# Fitting a minibinder to a Nitrospira DUF2062 protein

The surface this binder covers on the DUF2062 domain-containing protein from Nitrospira is mostly helical, with aromatic and aliphatic side chains bordered by polar ones. Two helices of the 72-residue minibinder lie against it. All structures and binding effects here are computed, not measured at the bench.

Target: MPDDMNDRLTLGTTLLVIHSFASFLTFLYCHINTESQAVFAYFLFLIVDAPTLPWAFEIEGKIGFLSPLADAWTNVWYYGHQGVNLRAFILTAIFGGLHWFAIGNLLTYLFRQIHQRLQRQPTSSTVQSL

Starting binder: MLKKLAKLYKKMFRDFDKASKEIKNSGLSEDEKNFRIGVAFDKSMYDFSKDYVAILTGAASPELEEELAAVD

A model of the two together, with the target as the first chain:
């Protein structure tokens, strides 16, 4: 039984994996679908990955560090939306994934703090109240 | 701020839908239509993201504020 694998999964890693899977499915759908409006599905990720993903798209829009890769990808497939799809996928997978990884780790930290407070409230050190 | 951001999402959707319909109704070839819709989507994502960051940082222009106030 793979109990060691279960012990290594954190909330942050679990959210990252779920998000990466969803973003990959979106990429695959838009890659297969030749209609350029299919990339519109990434607007959903702008909502769920806010504010991280809009920030990432703003930076890419200014600098264009993925533009050479997106242009090369479009040339291979001969469909104009393929480069847009790849660029959106890379930004979503990385920055959206990091967004949810950070959320999961923050929640884990907060649960640890609550748990530690409950364990560290011996009667002798508790302020009298309640 | 949440109301402004919600209006920005609505504006993005409406602007892209309008642009894509105009391109689809043009007399262009299907290959040129698909290319131009892809370009319009890319511009829409950049423009939205720039405005989104501007709203979050308090740097939204008066023109943007007026445009958002008109969205219902």

Each candidate carries mutations in the binder and is compared with the parent, the best design so far.

## 1. Position 50

Binder K50 grazes target E58. What does K to H at position 50 do?

Computed binding goes up, making this the parent. Histidine rests against E58 and hydrogen-bonds to it, probably pairing more steadily than flexible lysine.

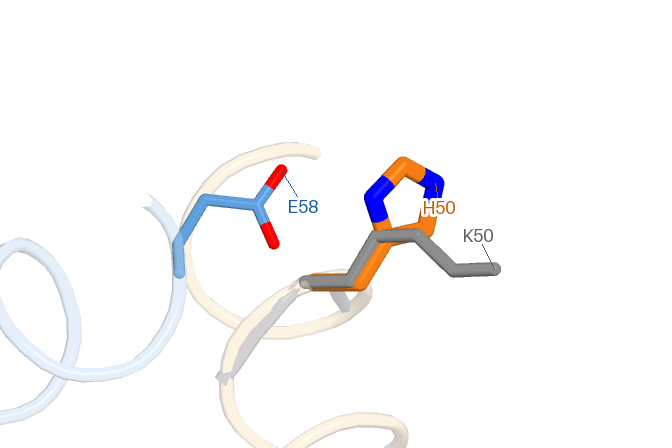
K to H at position 50 beside target E58, with the old side chain gray, the new orange and target residues blue. The close-ups each come from a single predicted structure, whose polar contacts are dashed; a bond that most other predictions lack is treated as absent in the text.

## 2. Positions 16 and 52

Binder F16 touches target F40, and binder Y52 touches target P51 and P54. How do F to Y at position 16 and Y to W at position 52 fare?

The pair is predicted to weaken binding and is dropped. Tryptophan adds target A50, but tyrosine leaves F40 for target S36 and V39, possibly giving up useful ring packing.

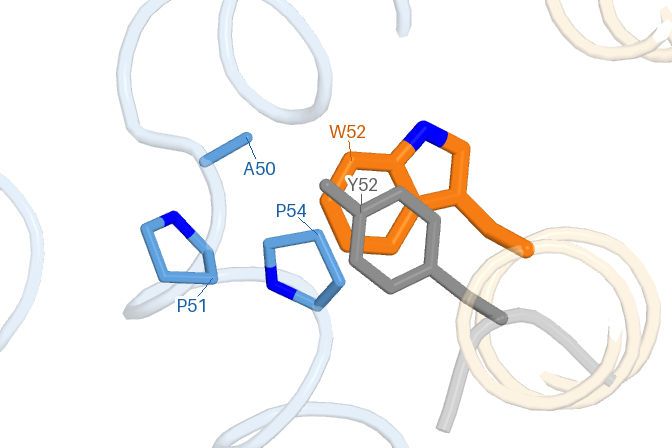
Y to W at position 52, with target A50, P51 and P54.

## 3. Positions 21 and 35

Binder K21 skims target Q37, while binder F35 lies on target G80. What follows from K to P at position 21 and F to L at position 35?

Computed binding goes down, so the parent stays. Proline has no steady contact and may disturb the first helix, while leucine only brushes target Y78 and G80.

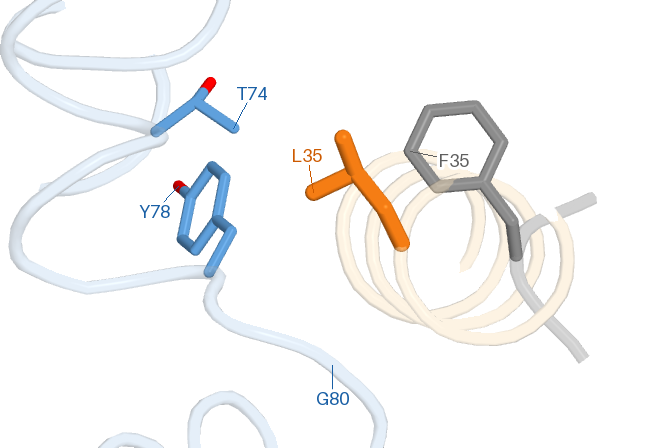
F to L at position 35, with target T74, Y78 and G80.

## 4. Positions 38 and 42

Binder G38 grazes target V84, which binder D42 touches while salt-bridging target R87. What about G to S at position 38 with D to E at position 42?

The combination is computed to be favorable and becomes the parent. Serine meets target H81 and V84, perhaps filling a gap, and glutamate preserves aspartate's contacts. Either could be responsible.

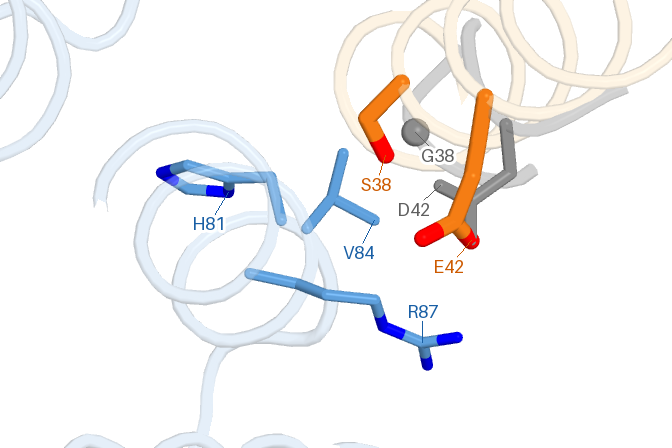
G to S at position 38 and D to E at position 42, with target H81, V84 and R87.

## 5. Positions 13 and 48

Binder F13 contacts target F40, F43 and I47; binder F48 contacts target L46 and P54. What happens with F to V at both positions?

Computed binding falls sharply, and the candidate is discarded. The pose shifts, leaving V13 on target F40 and V48 on target F43. Valine is probably too short to replace these rings.

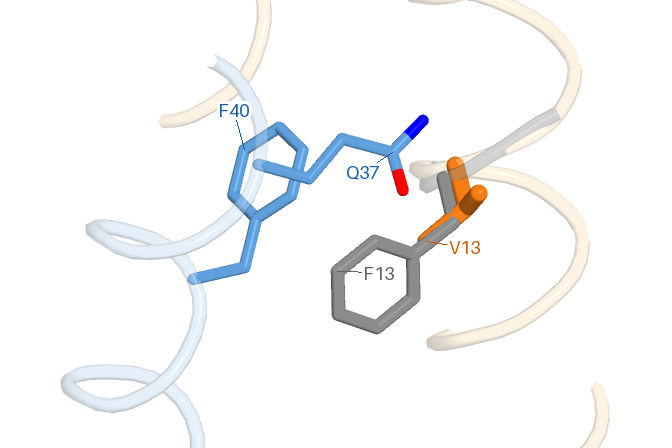
F to V at position 13 near target Q37 and F40, with the old binder laid onto the new pose.

## 6. Positions 17, 44 and 56

Binder D17 has no steady partner, S44 grazes target F43, and L56 skims target P51 and W55. How does the binder take D to F at position 17, S to D at position 44 and L to Q at position 56?

Together they are predicted to strengthen binding, and all carry forward. F17 meets target F40, Q56 hydrogen-bonds to W55, and D44 still only grazes F43. Both new interactions plausibly help.

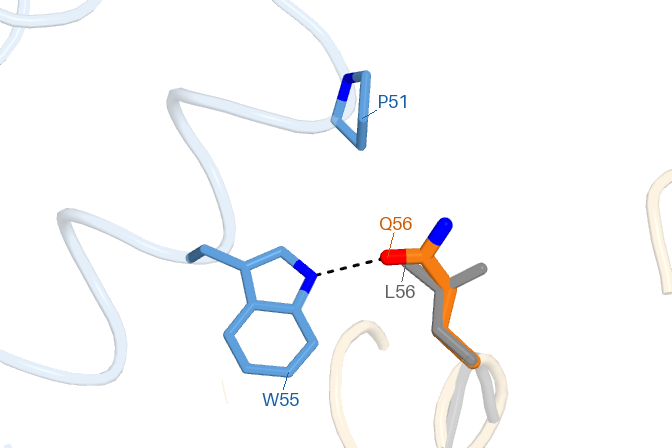
L to Q at position 56, with target P51 and W55.

## 7. Positions 42 and 46

Binder E42 pairs with target R87, and binder Y46 covers target F57, E60 and G61. What comes of E to K at position 42 and Y to W at position 46?

This is computed to be unfavorable and is set aside. Lysine puts a positive charge beside R87, likely repelling it. Tryptophan touches F57 and hydrogen-bonds to its backbone, but loses E60 and G61.

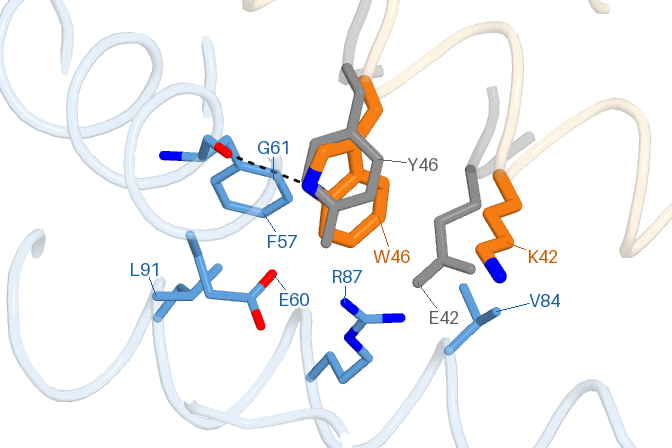
E to K at position 42 and Y to W at position 46, with target F57, E60, G61, V84 and R87.

## 8. Positions 12, 38 and 49

Binder M12 touches target F43 and L46, S38 touches target H81, and S49 sits against target P54, F57 and E58. Where do M to A at position 12, S to P at position 38 and S to Q at position 49 lead?

Computed binding drops steeply, and the parent stands. No reliable placement emerges, so contacts cannot explain it. Lost packing, a helix-breaking proline or crowding could each contribute.

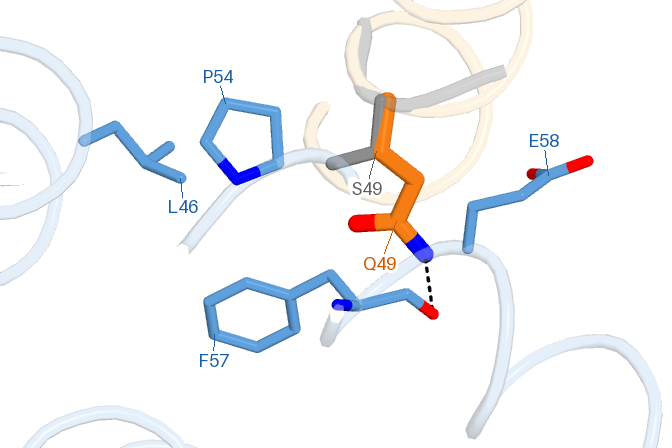
S to Q at position 49, with target L46, P54, F57 and E58.

## 9. Position 48

Binder F48 rests on target L46 and P54. What is the effect of F to W at position 48?

This mutation alone is predicted to weaken binding greatly and is not kept. Tryptophan retains both partners, but binder M12 loses L46 and binder S49 loses target E58. The larger ring may displace its neighbors.

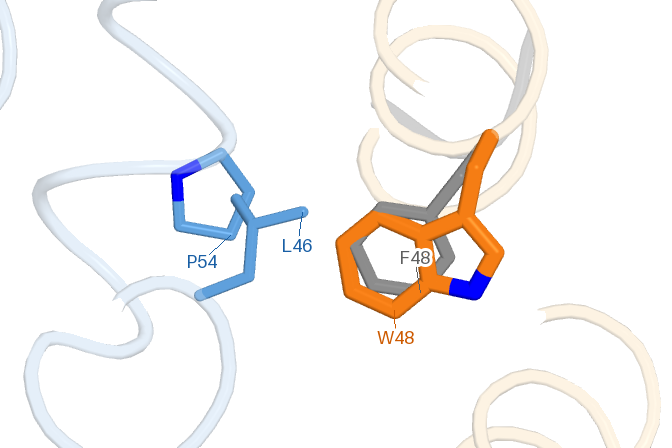
F to W at position 48, with target L46 and P54.

## 10. Positions 9 and 49

Binder Y9 touches target L46 and I47 and hydrogen-bonds to the L46 backbone; binder S49 faces target P54, F57 and E58. How do Y to W at position 9 and S to Y at position 49 play out?

They are computed to be strongly unfavorable and are abandoned. The binder lands differently, with W9 on target S20, F21 and F24, and Y49 around target L66. The original site may lack room for this bulk.

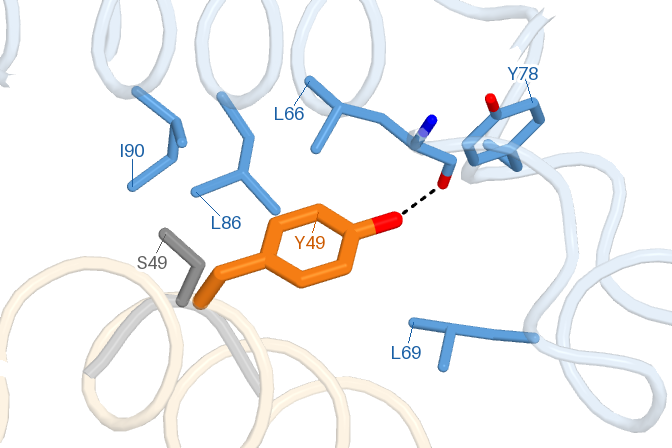
S to Y at position 49 near target L66, L69, L86 and I90, with the old binder laid onto the new pose.

## 11. Positions 13 and 44

Binder F13 now contacts target F43 and I47, and binder D44 grazes F43. What do F to Y at position 13 and D to S at position 44 bring?

Computed binding hardly moves, so the parent remains. Y13 meets target F40 and F43, and S44 settles against F43. Binder Y9 moves its hydrogen bond from the target's L46 backbone to that of F43, perhaps an even trade.

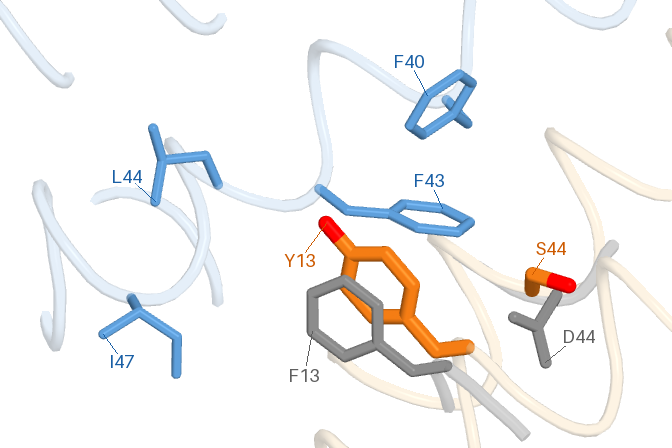
F to Y at position 13 and D to S at position 44, with target F40, F43, L44 and I47.

## 12. Positions 9 and 12

Binder Y9 hydrogen-bonds to target L46, while binder M12 lies against target F43 and L46. What results from Y to F at position 9 and M to F at position 12?

Computed binding goes far down, and neither is retained. F9 touches target F43 and I47 but lacks the hydroxyl for that bond. F12 only brushes F43, perhaps being too rigid to fit as methionine does.

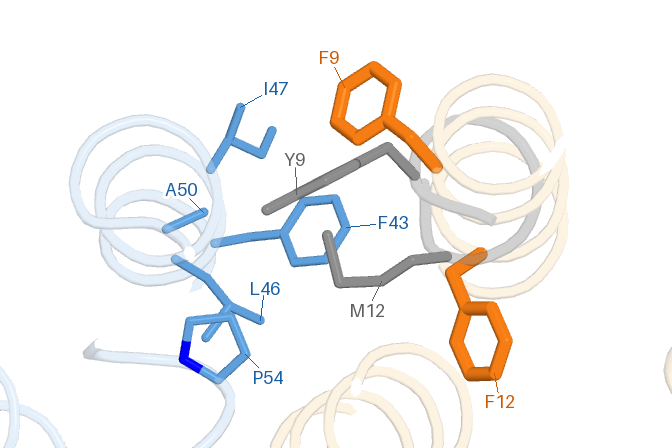
Y to F at position 9 and M to F at position 12, with target F43, L46 and I47.

## 13. Position 56

Binder Q56 hydrogen-bonds to target W55. How does Q to H at position 56 compare?

Predicted binding is essentially unchanged, and glutamine stays. Histidine keeps the bond and adds target P51, suggesting that either polar side chain serves.

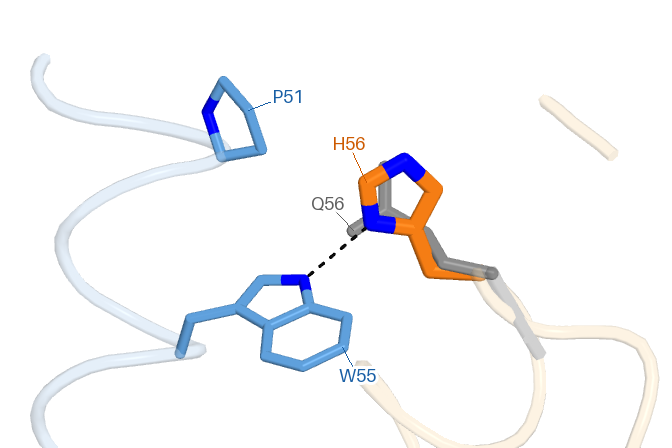
Q to H at position 56, with target P51 and W55.

## 14. Positions 37 and 46

Binder I37 touches target Q37, and binder Y46 spans target F57, E60 and G61. What happens with I to S at position 37 and Y to I at position 46?

The pair is predicted to weaken binding severely and is rejected. Serine moves to target S36, and isoleucine finds no steady partner. Tyrosine's shape may suit this patch better than either replacement tried.

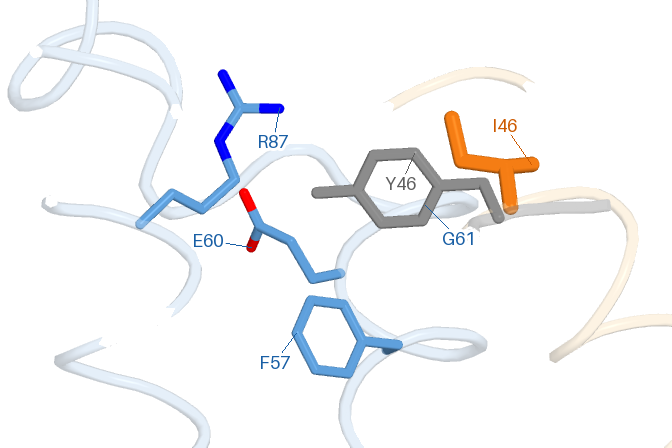
Y to I at position 46, with target F57, E60, G61 and R87.

## 15. Positions 9 and 34

Binder Y9 hydrogen-bonds to target L46, and binder N34 does so to target T34 and S36. What about Y to H at position 9 with N to E at position 34?

Computed binding declines, leaving the parent in place. H9 retains only target I47, and E34 just grazes T34. The lost hydrogen bonds are a likely cause.

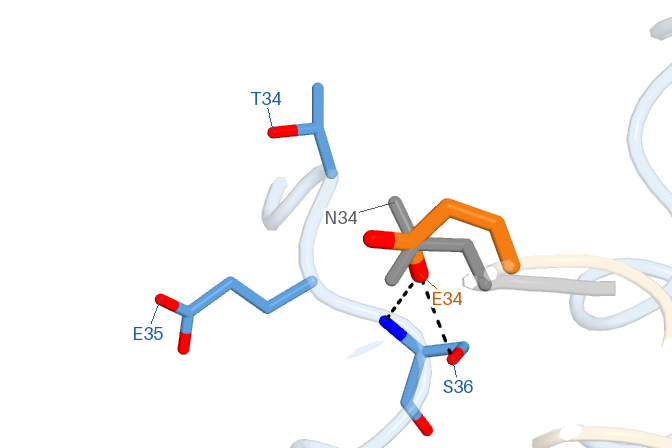
N to E at position 34, with target T34, E35 and S36.

## 16. Positions 41 and 43

Binder F41 contacts target V39, F40, Y42, F43 and V84, whereas binder K43 has no steady partner. How do F to A at position 41 and K to D at position 43 turn out?

Computed binding goes up, and this becomes the parent. Alanine merely skims target V39 and F43, and aspartate stays unpaired. Binder K24 takes over from binder S20 in hydrogen-bonding to target Q37, and binder D44 closes on target F43. These contacts do not clearly explain the gain.

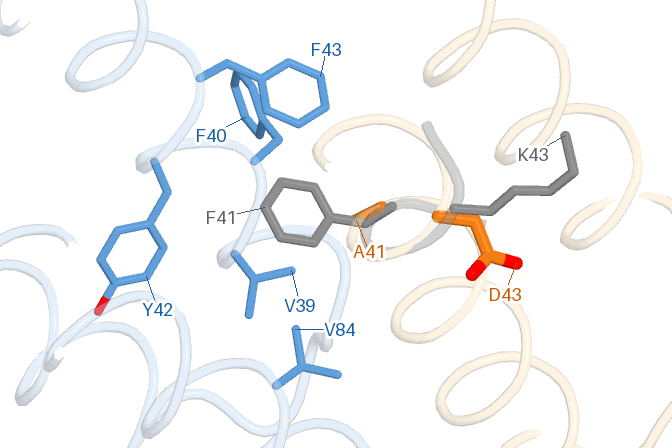
F to A at position 41 and K to D at position 43, with target V39, F40, Y42, F43 and V84.

## What the predictions favor

Candidate 16, which also carries the mutations of candidates 1, 4 and 6, is the best overall. Its modelled interface is confident, and it is predicted to bind far more strongly than the start.

Final binder: MLKKLAKLYKKMFRDFFKASKEIKNSGLSEDEKNFRISVAAEDDMYDFSHDYVAIQTGAASPELEEELAAVD

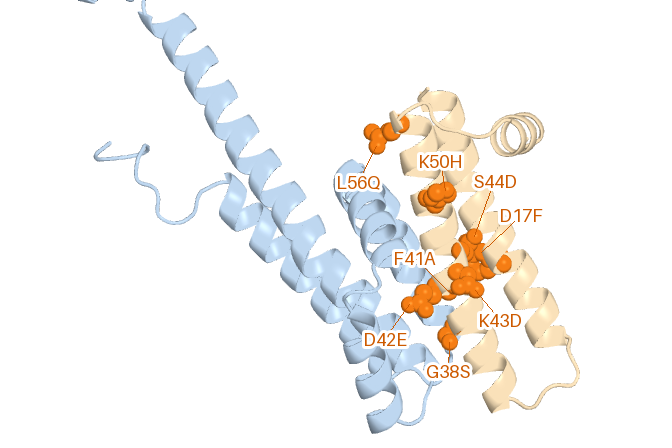
The final complex, with the target pale blue, the binder pale orange and side chains that differ from the start as orange spheres.

The predictions favor covering target F40, F43, L46, I47 and P54 with binder aromatics at 13, 16, 17 and 48 and methionines at 12 and 45. Tyrosine suits position 9, where it bonds to the target backbone, and position 46, over target F57. Around this core, they favor asparagine at 34 for target T34 and S36, an acid at 42 for target R87, histidine at 50 for target E58, and glutamine or histidine at 56 for target W55. Small residues suit 38 and 49, and position 41 needs no ring.

The clearest thing to avoid is tryptophan at 48. Combined mutations also warn, less directly, against valine at 13 or 48, bulk at 49, helical prolines and positive charge beside target R87.